# Reading a minibinder's interface with a DUF2771 protein

The target, a DUF2771 domain-containing protein from Streptomyces: MTSMLSRLRGRHTRALAATGAAFALVALSACEKPTPMTTVTVGSDSVYSEAACYNDGKKLTEESFATCVEDAKEAPSISIDRNDSIKVGVEPDIAERGWQIWLEGQPFDAFADSTYQSVDASIIVQALQRGGQEVDSVKMSIVETPLPDAGEQQAQPGYYGVWNFELELSE

The starting design, a 67-residue minibinder: PPPPFRFSPESYQRRYYYFRRFYRNFRRYGQRAFIYMFSFFLQVNPEEEDFEELFEEFMEEVEEELQ

Folding the sequences together gives this model.
Amino acid sequence: MTSMLSRLRGRHTRALAATGAAFALVALSACEKPTPMTTVTVGSDSVYSEAACYNDGKKLTEESFATCVEDAKEAPSISIDRNDSIKVGVEPDIAERGWQIWLEGQPFDAFADSTYQSVDASIIVQALQRGGQEVDSVKMSIVETPLPDAGEQQAQPGYYGVWNFELELSE
Amino acid sequence: PPPPFRFSPESYQRRYYYFRRFYRNFRRYGQRAFIYMFSFFLQVNPEEEDFEELFEEFMEEVEEELQ
Repeated sequence: MTSMLSRLRGRHTRALAATGAAFALVALSACEKPTPMTTVTVGSDSVYSEAACYNDGKKLTEESFATCVEDAKEAPSISIDRNDSIKVGVEPDIAERGWQIWLEGQPFDAFADSTYQSVDASIIVQALQRGGQEVDSVKMSIVETPLPDAGEQQAQPGYYGVWNFELELSE
Repeated sequence: PPPPFRFSPESYQRRYYYFRRFYRNFRRYGQRAFIYMFSFFLQVNPEEEDFEELFEEFMEEVEEELQ
């Protein structure tokens, strides 16, 4: 039923509002088969990422995941203030399996099965402060992984993709 | 630039496993509950021998705080 997923594609939600990057995504698709994409939006600013790790929808090895979640190389960056809402968008294939936000290599947020999720920047700042972290930026990773209560979904627990972003904490 | 965070693949797997257990127990409290789990992982290494006991105590403490 792959055609049913077209309703969940980012094309229908905010593709036109995707701040000029949509043409670049199309160009990449025309030359090579890219990984599924994820997007981070704060106010009117957006950044996009291909996966740091993606194995054609197959489960990643534990070593591959560890390497990729630690890899900050070339991660898109976006600035956030304490009062911002950080909006995360994922392609339908990612949403179909499930995904979770990680911060600094640690699981952070609830599991999601939608193409869209938001998190308040104040919650991220609070989590870092409670953990004793004083940083000017934080790495945020989107990790494709089945929801914990998905006994009937038959998806194996594990990691299926990693997308990295750098959130710059402005004051 | 500071070096990236380094954990063994096993450490990541244990963080994933314990977070899923925490999620099953605390999802009804919303997003604020996960701040506790996140900070716990920053303070306690999941590869420690007594981690299961620490985690059980931690969950009891969080339940008391959120009720």

The site combines a nonpolar surface around target L103, F108, F111, A127 and L128 with an acidic helix carrying E62, E63 and E70, and a loop running from T145 to Y159. The binder faces it with an N-terminal loop and two helices.

All structures and effects here are model predictions, with no experimental testing behind them. Each trial changes binder residues in the working design, the best so far, and is compared with it.

## Trial 1

What does F7→Y/F38→Q, in the N-terminal loop and second helix, do?

Predicted affinity is much lower. Originally, F7 touches target Q106 and hydrogen-bonds through its backbone to E70, while F38 nestles among target L103, Q106, F108, A127 and L128. The variant cannot be placed reliably, so its contacts are unknown.

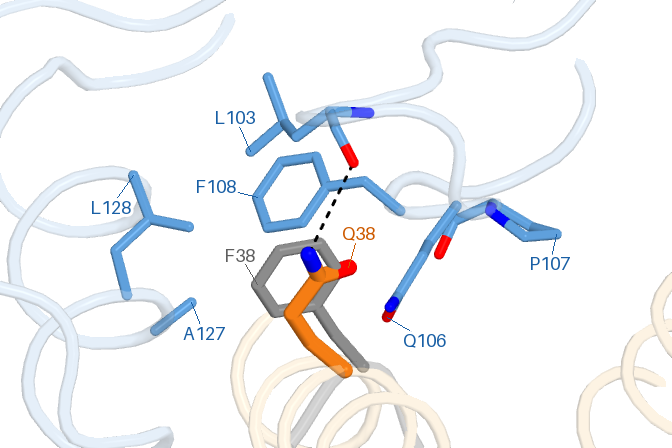
F38→Q beside target L103, F108 and L128, with the old side chain gray, the new one orange and target residues blue. The close-ups each come from a single predicted structure, whose polar contacts are dashed; the text follows the consensus of the predictions, so the two can differ.

## Trial 2

What if F38→Q/N45→D pairs that glutamine with a change in the loop after the second helix?

The predicted effect is strongly negative. Q38 only grazes target Q106 and A127, and nearby I35 loses target I123. Neither residue at position 45 makes a lasting contact, which casts suspicion on position 38.

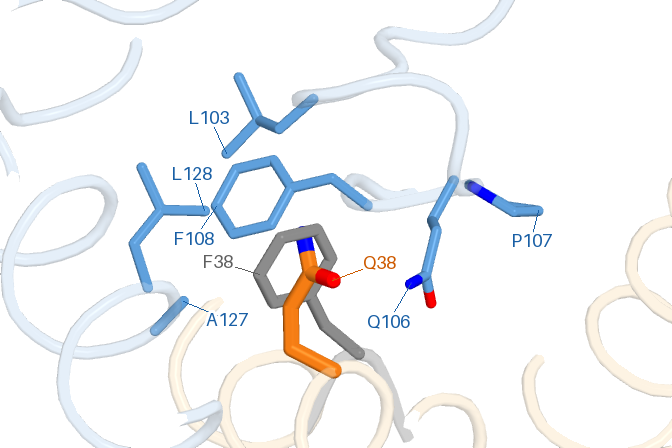
F38→Q with target Q106, A127 and L128.

## Trial 3

How does F38→Q fare alone?

It is predicted to bind far more weakly, and no dependable placement emerges. This change is therefore enough to do the damage, probably because a polar amide cannot replace a phenyl ring among nonpolar side chains.

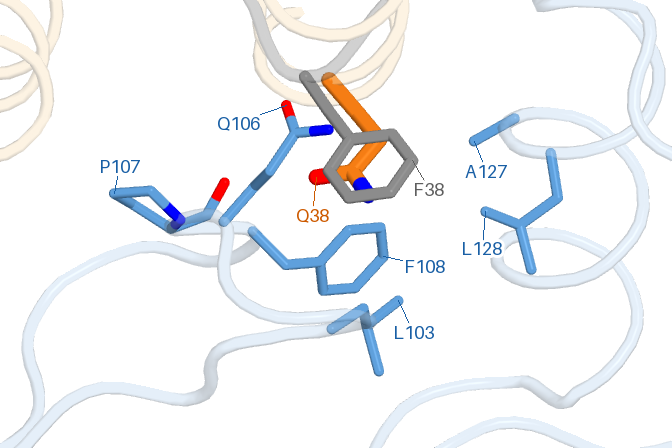
F38→Q amid target L103, F108 and A127.

## Trial 4

What follows from Y16→F/Y23→L in the first helix?

Predicted affinity is lower, and the binder shifts. F16 stays against target T145 and Y159 but lacks the hydroxyl for tyrosine's hydrogen bonds to T145 and the G158 backbone. L23 keeps target F111 but loses A110 and P148. Either loss could contribute.

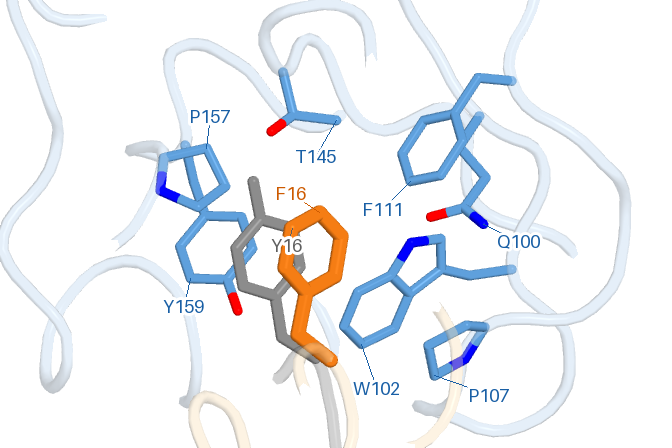
Y16→F near target T145, P157 and Y159.

## Trial 5

What happens with R6→K/R20→W, in the N-terminal loop and first helix?

Predicted affinity is about the same. Position 6 gives up only a glancing contact with target E70. R20 touches target F111 and P148 and hydrogen-bonds to the P146 and L147 backbone, whereas W20 lies against P148 and A150. The broad ring may compensate for the lost bonds. The starting design remains the working design.

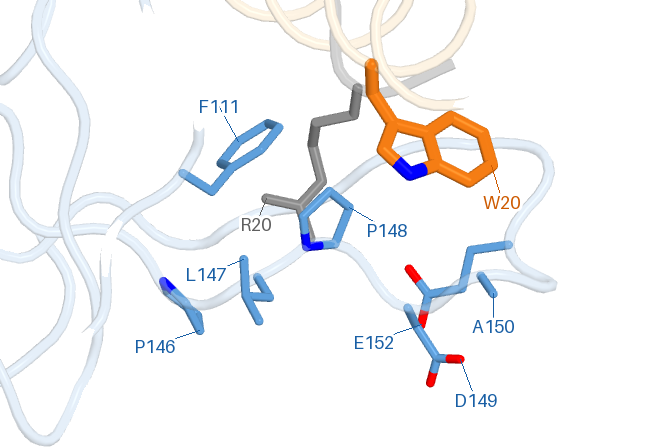
R20→W alongside target F111, P146, P148 and A150.

## Trial 6

How does F19→N/F38→D, with a change in each helix, turn out?

The variant is predicted to bind much more weakly, with no trustworthy position on the target. Gone are the rings of F38 and of F19, which spans target Q100, P107, F108, D109 and F111. Burying aspartate's charge is probably costly, though the changes are not separated.

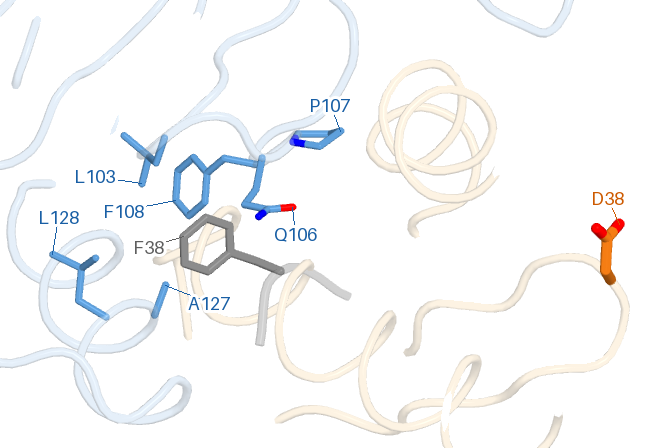
F38→D overlaid on the working design's pose, near target L103, F108 and L128.

## Trial 7

What is the effect of Q13→Y/Y23→F in the first helix?

Predicted affinity is much higher, and this becomes the working design. Y13 keeps glutamine's contact with target E62 but not its hydrogen bond to Y159. F23 retains target F111 and P148 while losing A110, and R20 gains a hydrogen bond to target T145. These modest differences do not explain so large a gain, and this trial alone cannot assign the credit.

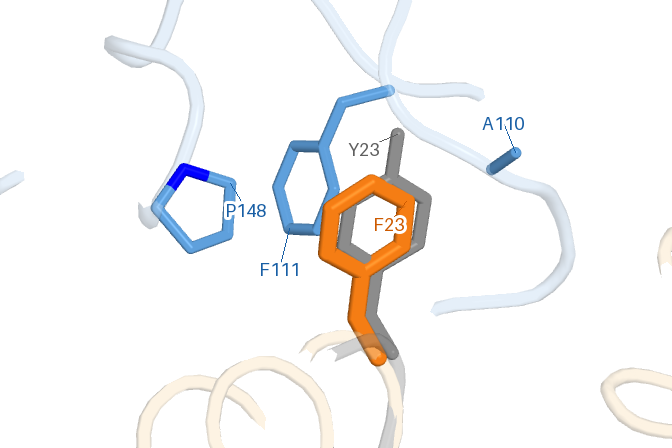
Y23→F next to target A110, F111 and P148.

## Trial 8

What comes of F5→V/R20→N, in the N-terminal loop and first helix?

The predicted effect is negative. F5 reaches target E104, G105 and K139, whereas V5 just brushes E70. N20 keeps target F111 but loses P148 and the hydrogen bonds to T145 and P146. Both replacements may simply be too short, which fits the earlier tolerance of a large tryptophan at position 20.

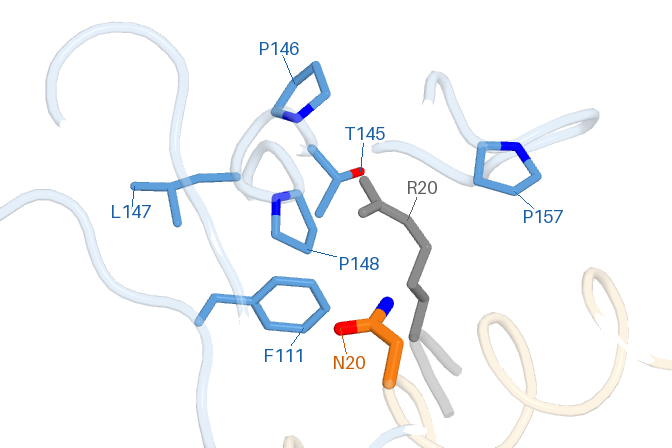
R20→N with target F111, T145, P146 and P148.

## Trial 9

What does L42→Q, late in the second helix, do?

Predicted affinity is far lower. Both side chains touch target G131, so local contacts say little, although distant F5 loses target E104, G105 and K139. Leucine may suit this spot because glycine offers no side chain for a polar partner.

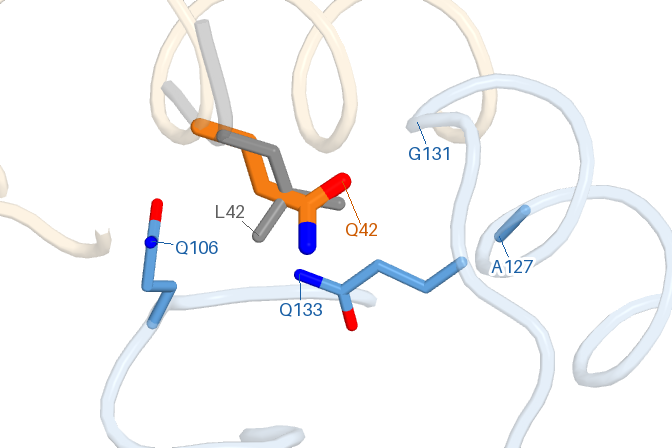
L42→Q near target Q106, G131 and Q133.

## Trial 10

How does F19→Y in the first helix affect the design?

It is predicted to bind much more weakly. Y19 gains hydrogen bonds to the backbone of target D109 and A110, but loses the ring's contact with F108, and F5 again loses its partners. Fitting in the hydroxyl may pull the ring from a better nonpolar fit.

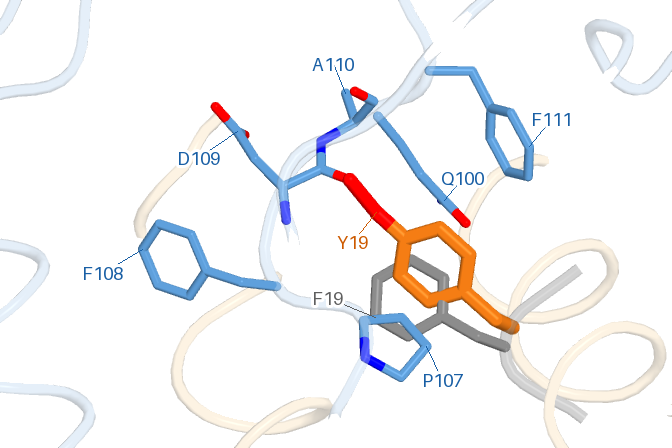
F19→Y among target P107, F108, D109, A110 and F111.

## Trial 11

What results from Y36→F/L42→F in the second helix?

The predicted effect is strongly negative, and the complex cannot be modelled with confidence. Y36 originally rests against target R130, and L42 against G131. Removing the hydroxyl or crowding the glycine with a ring could be responsible.

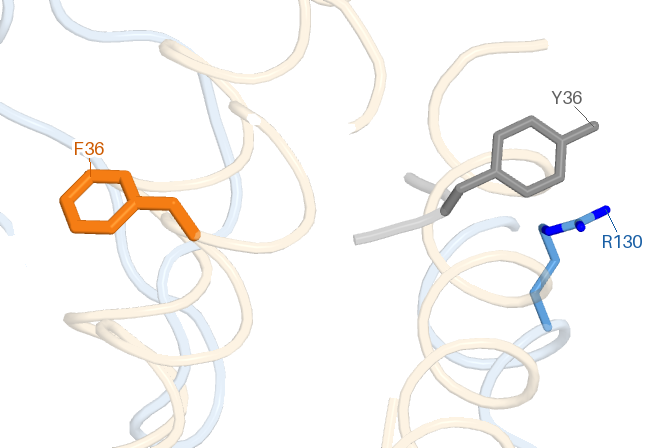
Y36→F overlaid on the working design's pose, beside target R130.

## Trial 12

What happens when Y13→D is made in the first helix?

Predicted affinity is much lower. Tyrosine lies against target E62, whereas aspartate touches Q156 and brings its negative charge close to E62. Repulsion and the loss of the ring's surface are likely causes.

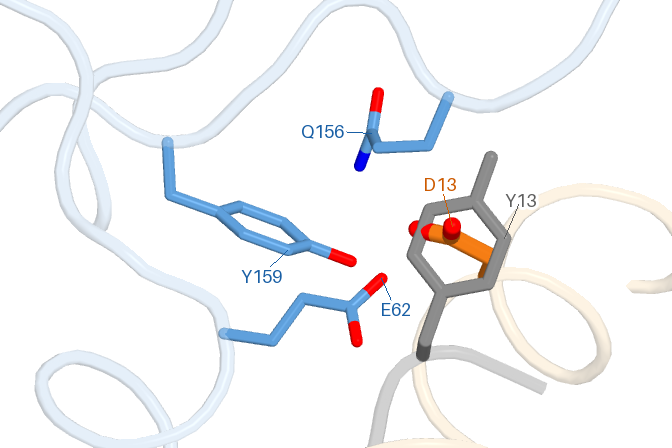
Y13→D with target E62, Q156 and Y159.

## Trial 13

How does F38→Y in the second helix compare?

This variant is predicted to bind far more weakly. Y38 keeps phenylalanine's neighbours and adds a hydrogen bond to target Q133, while F5's contacts with the target fall away. The local contacts do not explain the drop, but glutamine's result also suggests that this position disfavors polar groups.

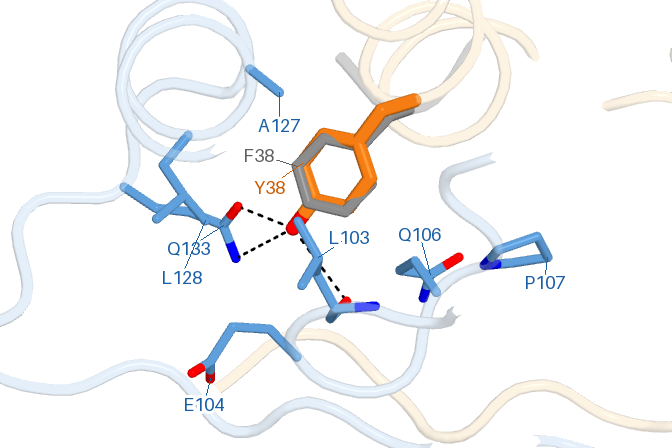
F38→Y among target L103, A127, L128 and Q133.

## Trial 14

What does R24→E in the first helix bring?

The predicted effect is strongly negative. R24 leans on target P148, which E24 scarcely reaches. Arginine also forms a salt bridge with target D149 in the starting design, so an acid here probably faces an unfavorable charge.

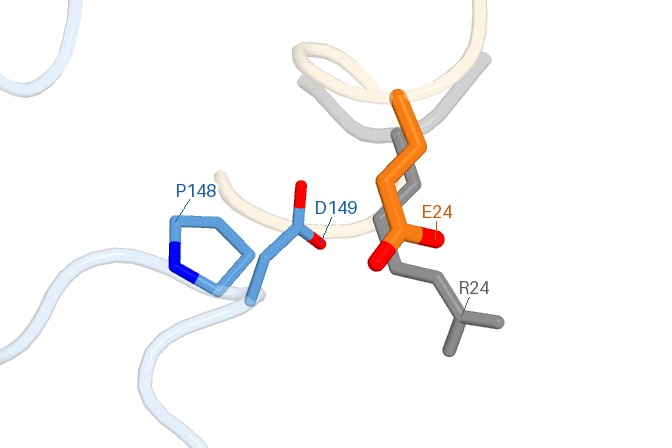
R24→E beside target P148 and D149.

## Trial 15

What follows from E10→K/I35→F, one change in each helix?

Predicted affinity is far lower. Position 10 has no persistent target contact either way. I35 sits between target I123 and A127, whereas F35 leaves I123 for Q126 and R130 while keeping A127. The ring may fit poorly, but the charge reversal cannot be excluded as a cause.

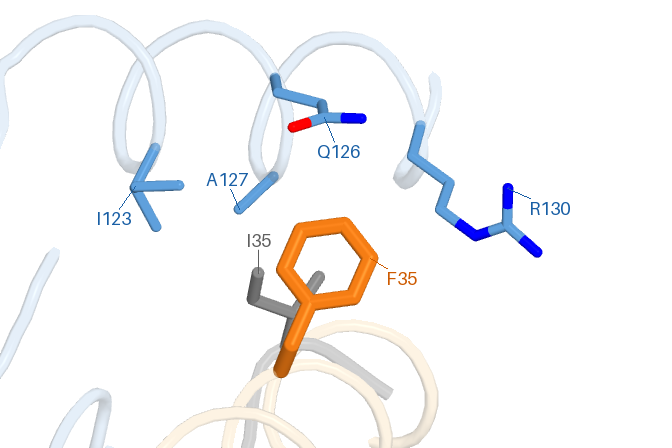
I35→F against target I123, Q126, A127 and R130.

## Trial 16

How does F19→Q/Y36→D, also spanning both helices, fare?

The design is predicted to bind much more weakly. Q19 keeps only target P107 from phenylalanine's broad patch. D36 turns tyrosine's contact with target R130 into a salt bridge, which apparently cannot offset the loss of the rings.

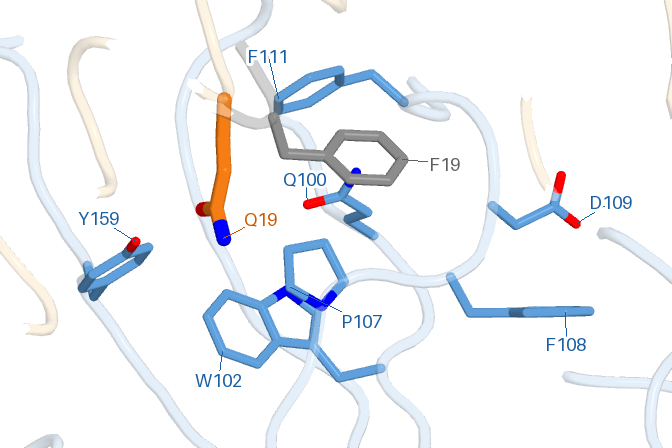
F19→Q with target P107, F108, D109 and F111.

## Trial 17

What is the effect of F23→Y in the first helix?

Predicted affinity is higher, and the change joins the working design. Y23 keeps target F111 and P148 and regains A110, plausibly through its longer reach. Since this reverses Y23→F, the gain in trial 7 can be traced to Q13→Y.

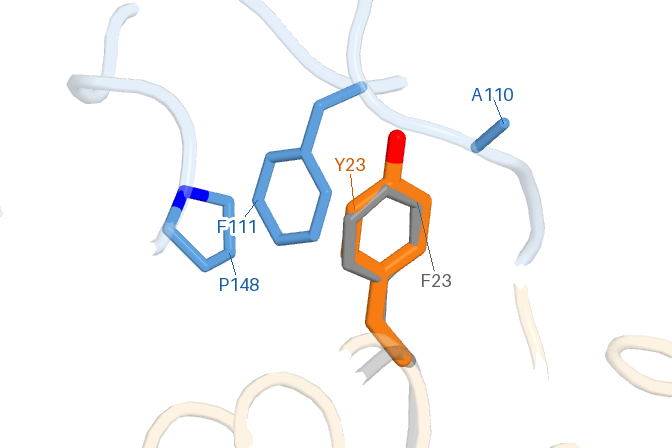
F23→Y beside target A110, F111 and P148.

## What this target wants

The best design overall: PPPPFRFSPESYYRRYYYFRRFYRNFRRYGQRAFIYMFSFFLQVNPEEEDFEELFEEFMEEVEEELQ

It differs from the start only by Q13→Y, yet is predicted to bind much more tightly, with a confidently modelled interface.

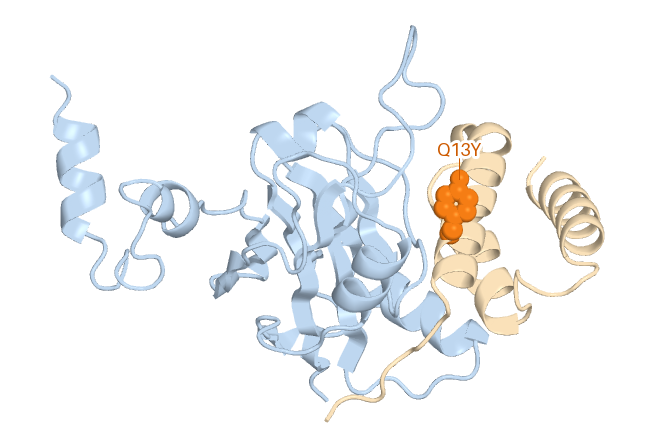
The final complex, with the target pale blue, the binder pale orange and the side chain that differs from the start as orange spheres.

The predictions favor phenylalanine at binder positions 19 and 38, against the surface around target F108, and leucine at 42, beside target G131. They favor tyrosine at 13, against target E62, and at 23, across target A110, F111 and P148, with arginine at 24 near target D149.

Evidence from paired changes is less certain, but supports keeping binder F5, the hydrogen-bonding Y16, the compact I35, Y36 and a large side chain at 20.

The predictions argue against acids at binder positions 13 and 24, and against polar groups at 19, 38 and 42. At 19 and 38, even tyrosine lowers predicted affinity, despite the hydrogen bonds it adds.